# A nanobody against a STAS domain protein

The surface this nanobody covers spans several strands of the target, the loops beside them and the end of a helix, mixing charged side chains with small hydrophobic patches. The target is a STAS domain protein from Planctomycetaceae, possibly one domain of a larger chain. No experiment stands behind the structures and binding outcomes described here; all are computed predictions.

Target sequence: MESRFFKIAVDEDVARVDVLRDRLTEEDNIEEFGQELTSLVEKQKVTRIVLNMERVKYFTSSVIGKLIMLHRRMSRSDGQMVLANLPPEAEEILSTSQLLTYFNTSATDNGANSGVQA

Starting nanobody: EVQLVESGGGLVQPGGSLRLSCAASGYTVSSKRTGWYRQAPGKGREFVAAILRSGGTDYADSVKGRFTISRDNSKNTVYLQMNSLRAEDTAVYYCAALPPGSPEESYWGQGTQVTVSS

Co-folded model of the target and the binder:
Amino acid sequence: MESRFFKIAVDEDVARVDVLRDRLTEEDNIEEFGQELTSLVEKQKVTRIVLNMERVKYFTSSVIGKLIMLHRRMSRSDGQMVLANLPPEAEEILSTSQLLTYFNTSATDNGANSGVQA
Amino acid sequence: EVQLVESGGGLVQPGGSLRLSCAASGYTVSSKRTGWYRQAPGKGREFVAAILRSGGTDYADSVKGRFTISRDNSKNTVYLQMNSLRAEDTAVYYCAALPPGSPEESYWGQGTQVTVSS
């Protein structure tokens, strides 16, 4: 599933979401994002959502609220939401809000399988 | 090392029953969400049932009232009792767990075939 703002790939029980915008605000991106993620959790019953944030340099407090809600929804089902590849700008936003340790974060993109090197 | 071993699949007539087992090692089944997924030929993998750390259960709408998930902590095993089987239940059934550690790791068994045929 793909939109002009997000690319979503489901592999087994993991949804990998590439956020394609460098800014996330509450306008068009947030409502579409929320609807797609709600469907992954409630209909496809994914246990893990990995948000690749590598391009995201800014997001509003409204977006932070959506992330908190998704984090709690995943936790209630014993799943996880992971914020992957946070740029320094995005880390600063979360740190300033004292939420950087609240979310699960990853410094690596786990979306690709490593092959055996010769 | 985490391993999940499914057993109990087979050929059964419509209206029949099977009990699938998922024997886990490398983690304690009460410490993680453990669930069953299935994949029919030419279709994507779909959620069937899950048992949470709390003991709470969740089911796909298509199996509610016919399938029951349970676990036996003393045997480190999760079960799926499948009653009133239909041809549409034909699939490879996979056990899956969300272990501690990397947020992007899920563990899967190799699957057990269930075939419902008259």
């Amino acid at each position: 599933m793909e939109s002009r703002f997000f690319k979503i790939a489901v592999d087994e029980d993991v949804a990998r979401v590439d956020v394609l915008r460098d800014r996330l605000t509450e306008e068009d991106n947030i409502e579409e994002f929320g609807q797609e993620l709600t469907s992954l959790v409630e209909k496809q019953k994914v246990t893990r959502i990995v948000l690749n944030m590598e391009r995201v340099k800014y997001f509003t407090s409204s977006v932070i609220g959506k992330l908190i809600m998704l984090h709690r929804r995943m936790s209630r089902s014993d799943g996880q939401m992971v914020l992957a590849n946070l740029p320094p700008e995005a880390e600063e936003i979360l740190s300033t809000s004292q939420l950087l340790t609240y979310f699960n974060t990853s410094a690596t993109d786990n979306g690709a399988n490593s092959g055996v090197q010769a | 090392e985490v391993q999940l071993v499914e057993s109990g699949g087979g050929l059964v007539q419509p209206g029949g029953s099977l009990r699938l087992s998922c024997a886990a090692s490398g983690y304690t089944v009460s410490s993680k969400r453990t669930g069953w997924y299935r994949q029919a030929p030419g279709k994507g993998r779909e959620f069937v049932a899950a048992i949470l750390r709390s003991g709470g259960t969740d089911y796909a709408d298509s199996v509610k009232g016919r399938f029951t998930i349970s676990r036996d902590n003393s045997k480190n095993t999760v079960y799926l009792q499948m009653n009133s089987l239909r041809a549409e239940d034909t699939a490879v059934y996979y056990c899956a767990a969300l272990p501690p550690g990397s947020p992007e790791e899920s563990y899967w068994g190799q699957g057990t075939q269930v075939t419902v045929s008259s």

Residues are numbered sequentially along each chain, without an antibody numbering scheme. Each trial edits the nanobody and is compared with the best design so far, which changes only where stated.

## 1. Position 104

The first edit puts leucine in place of Glu104, in CDR3. The predicted outcome for binding is essentially no change. Both residues hydrogen-bond through the backbone to the target's Arg48, an interaction that needs no particular side chain. Leucine also lies against the target's Val50, Val82 and residues near its C-terminus, but this packing brings no clear benefit.

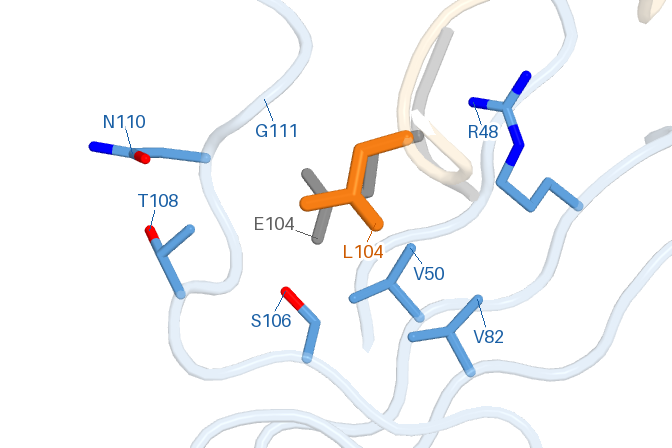
Leucine in place of Glu104 near Arg48, Val50 and Val82, with the old side chain gray, the new one orange and target residues blue. The close-ups each come from a single predicted structure, whose polar contacts are dashed; a bond that most other predictions lack is treated as absent in the text.

## 2. Position 98

With alanine in place of Leu98, in CDR3, the modelled interaction is undermined. Leucine rests against the target's Gly79, whereas the variant cannot be placed reliably. A methyl group is probably too small to fill the space beside this glycine.

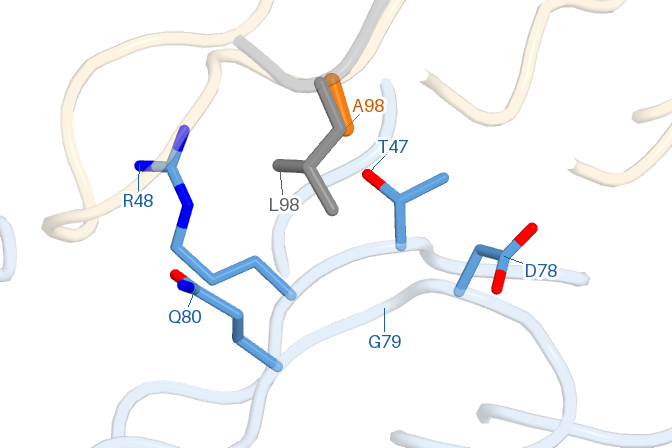
Alanine in place of Leu98, with the target's Thr47, Gly79 and Gln80.

## 3. Positions 33, 58 and 102

Serine in place of Arg33, glycine in place of Asp58 and arginine in place of Ser102 together shift predicted binding unfavorably. Arg33, in CDR1, lies against the target's Thr47 and Asp78 and hydrogen-bonds to the backbone of Ser77. Asp58, in CDR2, forms a salt bridge with the target's Lys45, while Ser102 only grazes Arg48. No dependable complex emerges. Removing the long arginine or the carboxylate could explain this, but the edits cannot be separated.

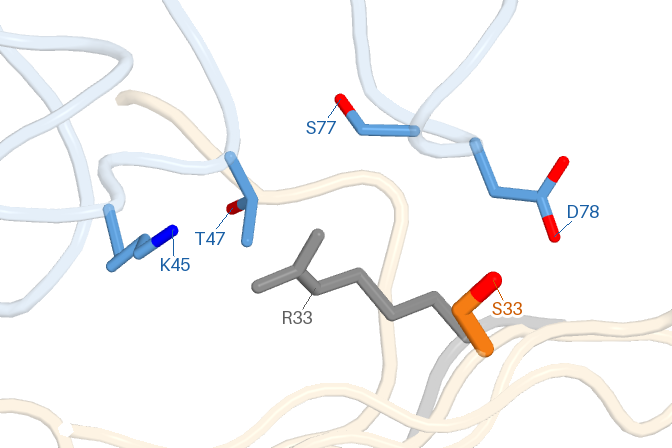
Serine in place of Arg33, laid onto the earlier pose beside the target's Thr47, Ser77 and Asp78.

## 4. Positions 103, 104 and 105

Arginine in place of Pro103, leucine in place of Glu104 and lysine in place of Glu105, all in CDR3, are predicted to help binding. Position 103 trades packing on the target's Val82 for the backbone hydrogen bond to Arg48 that position 104 gives up, and Leu104 settles against Val50 and Gly111. Where Glu105 only brushed Arg48, lysine forms a salt bridge with the target's Asp11, though near the like charge of Arg16. The binder's Pro99 and Gly101 also gain contacts with Arg48 and Gln80, respectively.

Since Leu104 alone was neutral, the gain probably needs at least one of the other edits. All three are carried forward.

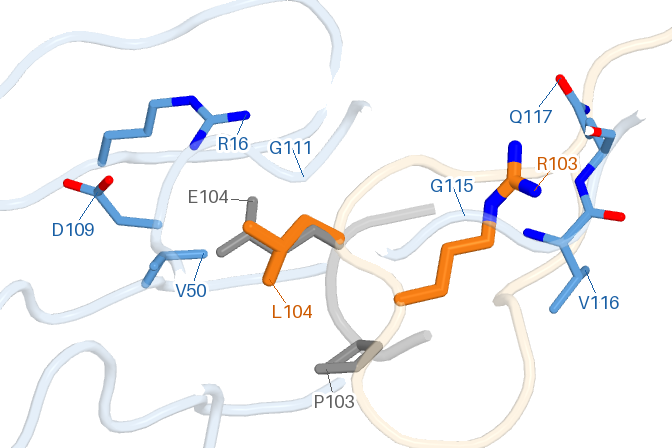
Arginine in place of Pro103 and leucine in place of Glu104, with the target's Arg16, Val50 and Gly111.

## 5. Position 98

If asparagine is put in place of Leu98, binding is likely to be far poorer. Leucine now packs against the target's Arg48 and Gly79, and the variant has no well-defined pose. The small amide may lose that packing without reaching a hydrogen-bonding partner.

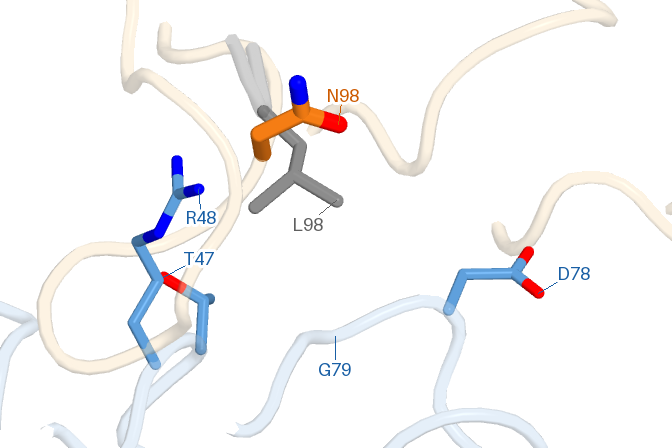
Asparagine in place of Leu98, laid onto the earlier pose near the target's Arg48 and Gly79.

## 6. Positions 58, 103 and 104

The binder receives histidine in place of Asp58, proline in place of Arg103 and glycine in place of Leu104. The computed outcome is a steep decline in binding. At stake are the salt bridge to the target's Lys45, the backbone bond to Arg48 and the packing on Val50 and Gly111. The variant's placement is too uncertain to show which matters most.

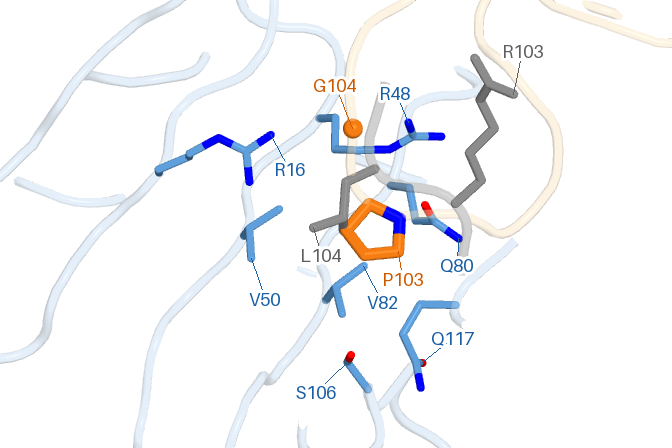
Proline in place of Arg103 and glycine in place of Leu104, with the target's Arg48, Val50 and Val82.

## 7. Positions 58, 101 and 103

With histidine in place of Asp58, asparagine in place of Gly101 and proline in place of Arg103, the predicted interaction is severely undermined. Gly101 makes backbone hydrogen bonds to the target's Arg48 and Gln80, but the variant yields no trustworthy complex for comparison. The edits shared with trial 6, which remove Lys45's acidic partner and stiffen CDR3, are plausible causes, though neither is tested alone.

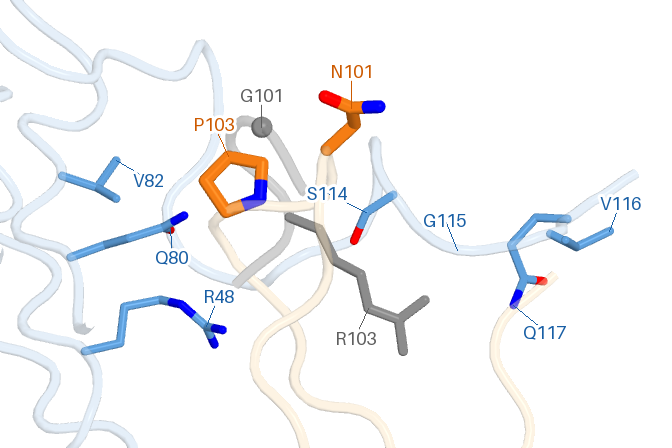
Asparagine in place of Gly101 and proline in place of Arg103, with the target's Arg48, Gln80 and Val82.

## 8. Position 106

Threonine in place of Ser106, in CDR3, shifts modelled binding unfavorably. Serine hydrogen-bonds to the target's Asp13, and the variant finds no convincing pose. Threonine keeps the hydroxyl, so its extra methyl may crowd the site or turn that hydroxyl away.

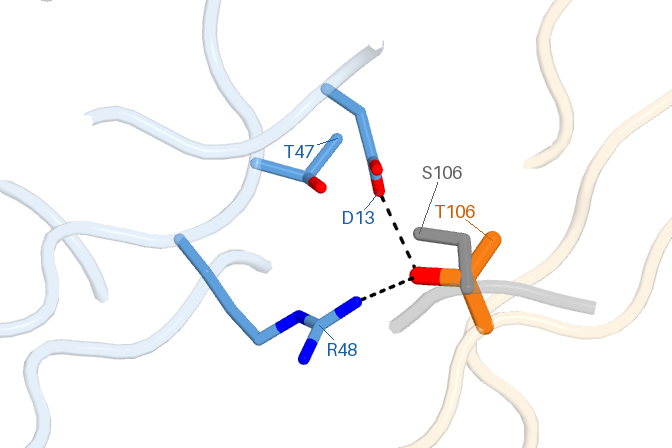
Threonine in place of Ser106, beside the target's Asp13, Thr47 and Arg48.

## 9. Position 102

Histidine in place of Ser102, in CDR3, is predicted to be about neutral for binding. Serine skims the target's Arg48 and a few nearby residues, while histidine just reaches Gly115, Val116 and Gln117. Neither engages firmly, which suggests a peripheral position.

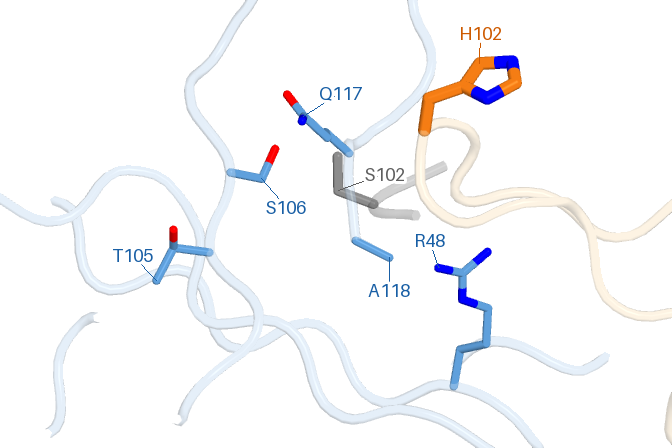
Histidine in place of Ser102, with the target's Arg48 and Gln117.

## 10. Positions 33, 58 and 103

If lysine is put in place of Arg33, tryptophan in place of Asp58 and methionine in place of Arg103, binding is expected to be much poorer. The variant cannot be positioned with confidence. Lysine lacks the flat guanidinium with which Arg33 may fit the target's Thr47, Ser77 and Asp78, and tryptophan cannot form a salt bridge with Lys45. Methionine could in principle keep the backbone bond to Arg48, but individual effects are unresolved.

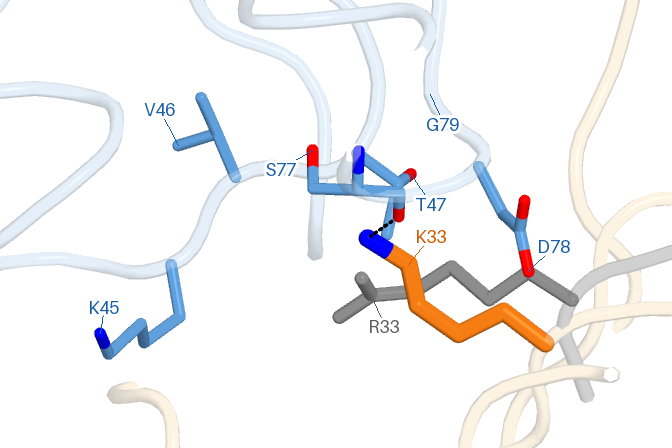
Lysine in place of Arg33, near the target's Thr47, Ser77 and Asp78.

## 11. Positions 33, 53 and 105

The edits are lysine in place of Arg33, tyrosine in place of Arg53 and arginine in place of Lys105. The predicted outcome is a large decline in binding, with no reliable pose. Arg53, in CDR2, holds the target's Asp78 through packing, a backbone hydrogen bond and a salt bridge, the last of which tyrosine cannot supply. The other edits keep their charge but may alter the fit at the target's Asp78 and Asp11, so the cause remains open.

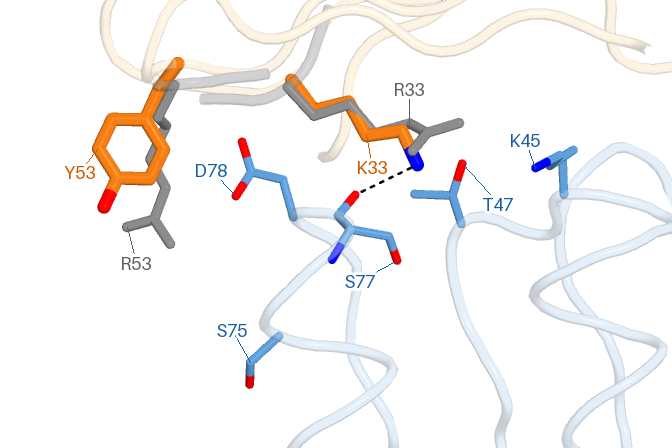
Lysine in place of Arg33 and tyrosine in place of Arg53, with the target's Thr47, Ser77 and Asp78.

## 12. Positions 33, 98 and 104

With histidine in place of Arg33, glutamate in place of Leu98 and tyrosine in place of Leu104, the computed interaction is greatly weakened. No credible arrangement is found. Histidine has less reach than arginine, glutamate brings negative charge near the target's Asp78, and tyrosine adds bulk by Val50. Any of these might contribute.

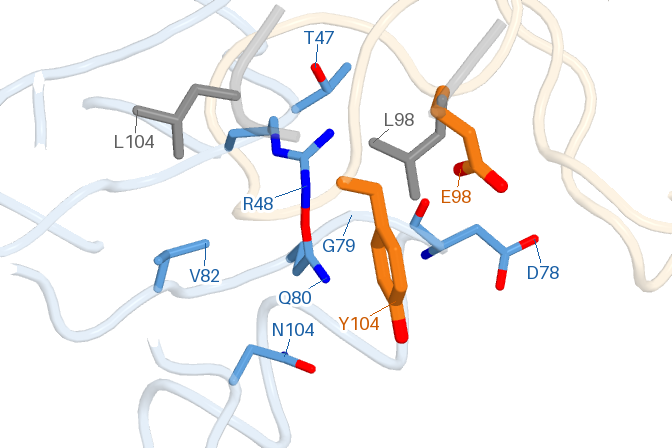
Glutamate in place of Leu98 and tyrosine in place of Leu104, laid onto the earlier pose near the target's Arg48, Asp78 and Val82.

## 13. Position 101

Leucine in place of Gly101, in CDR3, shifts predicted binding favorably. Glycine's backbone bonds to the target's Arg48 and Gln80 give way to packing against Gln80 and Asn104. The binder's Pro100 picks up a backbone bond to Arg48, while Leu104 leaves Val50. The loop appears to gain a side-chain anchor while keeping its hold on Arg48, and the edit is carried forward.

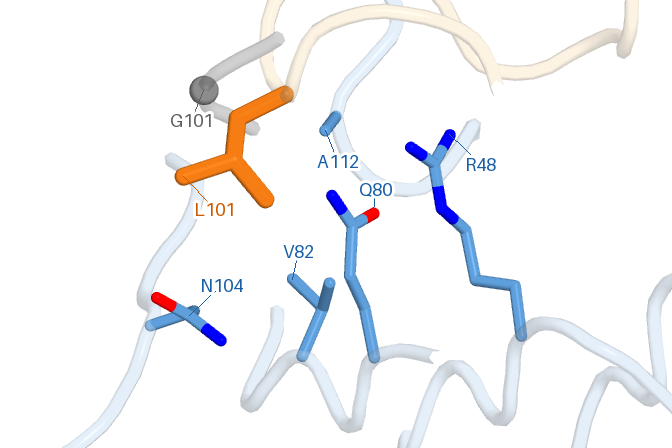
Leucine in place of Gly101, with the target's Arg48, Gln80 and Asn104.

## 14. Position 104

Phenylalanine in place of Leu104 is roughly neutral for modelled binding. The backbone bond to the target's Arg48 persists, while packing moves from Asn110 to Val14 and Val50. As in trial 1, added contact with hydrophobic residues here makes little difference.

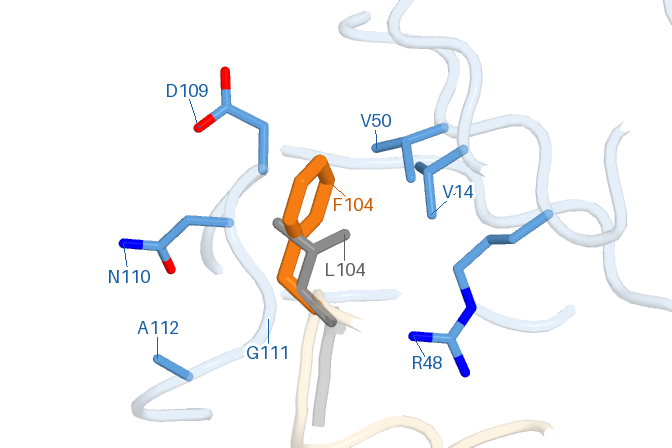
Phenylalanine in place of Leu104, beside the target's Val14, Arg48 and Val50.

## 15. Position 99

If aspartate is put in place of Pro99, in CDR3, binding is likely to be poorer. The backbone bond to the target's Arg48 survives, but no salt bridge forms. The binder's Leu98 and Leu101 both lose Gln80, and another backbone bond to Arg48 passes from Pro100 to Ser102. Proline's rigidity probably keeps its neighbors in position.

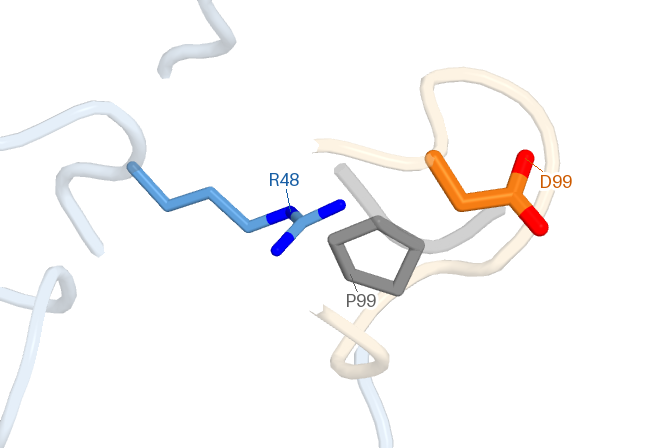
Aspartate in place of Pro99, next to the target's Arg48.

## 16. Position 98

This edit puts histidine in place of Leu98. The predicted outcome for binding is a large improvement. Leucine by now packs against the target's Thr47 and Gln80. Histidine keeps that packing and adds hydrogen bonds to both residues and to the backbone of Asp78, although the binder's Trp108 slips off Asp13.

The imidazole seems to combine bulk, which alanine lacks, with polar atoms that reach partners asparagine may miss. His98 joins the best design so far.

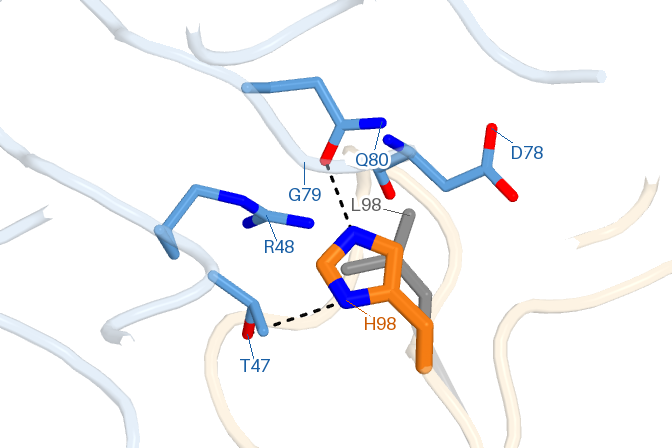
Histidine in place of Leu98, among the target's Thr47, Asp78 and Gln80.

## 17. Position 52

With glutamine in place of Leu52, in CDR2, the modelled interaction is badly undermined. Leucine lies against the target's Ser77 and Asp78, and the variant has no dependable pose. Although these partners are polar, a compact nonpolar side chain may cover them better than a flexible amide.

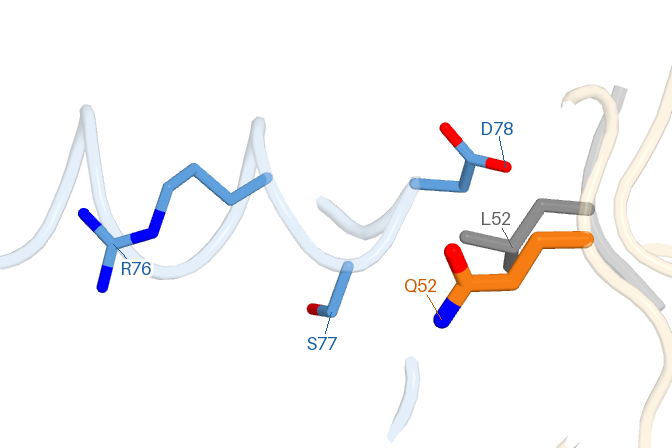
Glutamine in place of Leu52, near the target's Arg76, Ser77 and Asp78.

## 18. Position 101

Phenylalanine in place of Leu101 shifts computed binding unfavorably. The ring keeps the target's Gln80 and Asn104 and exchanges Val116 for Val82. The binder's Leu104 gains contact with Arg48 and His98 with Gly79, but His98 loses its hydrogen bond to Thr47 and its packing on Gln80. The larger ring seems to nudge the histidine out of its seat.

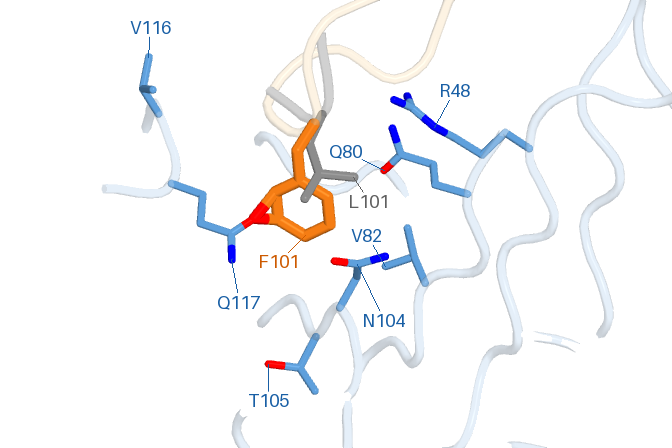
Phenylalanine in place of Leu101, with the target's Gln80, Val82 and Asn104.

## 19. Position 101

Glycine in place of Leu101 is predicted to hurt binding greatly. The side chain that lay against the target's Gln80, Asn104 and Val116 is gone, and the pose becomes uncertain. Earlier designs managed with glycine, so the loop containing His98 may depend more on this anchor.

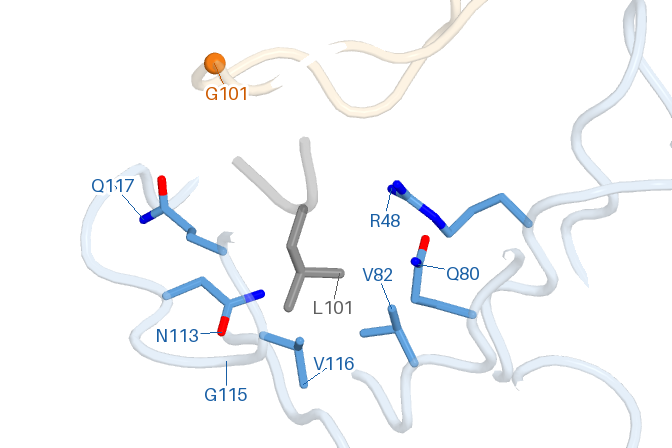
Glycine in place of Leu101, laid onto the earlier pose by the target's Gln80, Val82 and Val116.

## What the predictions favor

The best design overall comes from trial 16 and carries His98, Leu101, Arg103, Leu104 and Lys105. It is predicted to bind far better than the starting nanobody, with moderate confidence in the modelled interface.

Final nanobody: EVQLVESGGGLVQPGGSLRLSCAASGYTVSSKRTGWYRQAPGKGREFVAAILRSGGTDYADSVKGRFTISRDNSKNTVYLQMNSLRAEDTAVYYCAAHPPLSRLKSYWGQGTQVTVSS

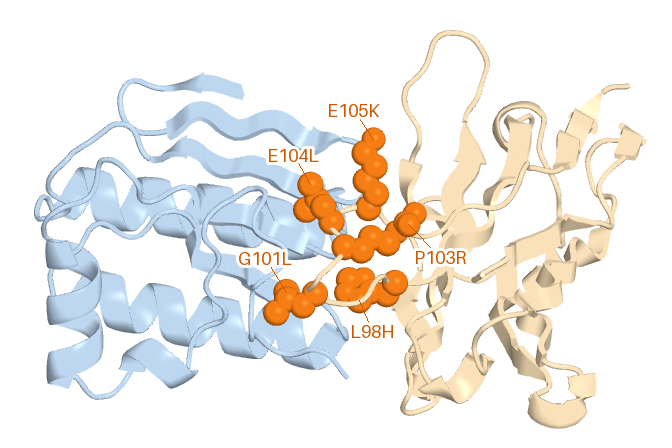
The final complex, with the target pale blue, the binder pale orange and side chains that differ from the start as orange spheres.

The predictions favor a CDR3 that fits around the target's Thr47, Arg48 and Gln80. Histidine at binder position 98 supplies both packing and hydrogen bonds, proline at 99 appears to shape the loop, and leucine at 101 gives moderate nonpolar bulk. The backbones of residues 99, 100 and 103 hold Arg48. Positions 102 and 104 tolerate some variation, and the salt bridge from Lys105 is absent from the final model.

Around this core, the models favor Leu52 against the target's Ser77 and Asp78, and a small hydroxyl at binder position 106 for Asp13. The framework's Tyr37, Phe47 and Trp108, never varied, meet the target's Asp13, Lys45 and Glu12. Arginines at 33 and 53 near Asp78, and aspartate at 58 opposite Lys45, look worth keeping, though they were changed only in combinations.

The predictions argue against alanine or asparagine at 98, aspartate at 99, glycine or phenylalanine at 101, glutamine at 52 and threonine at 106.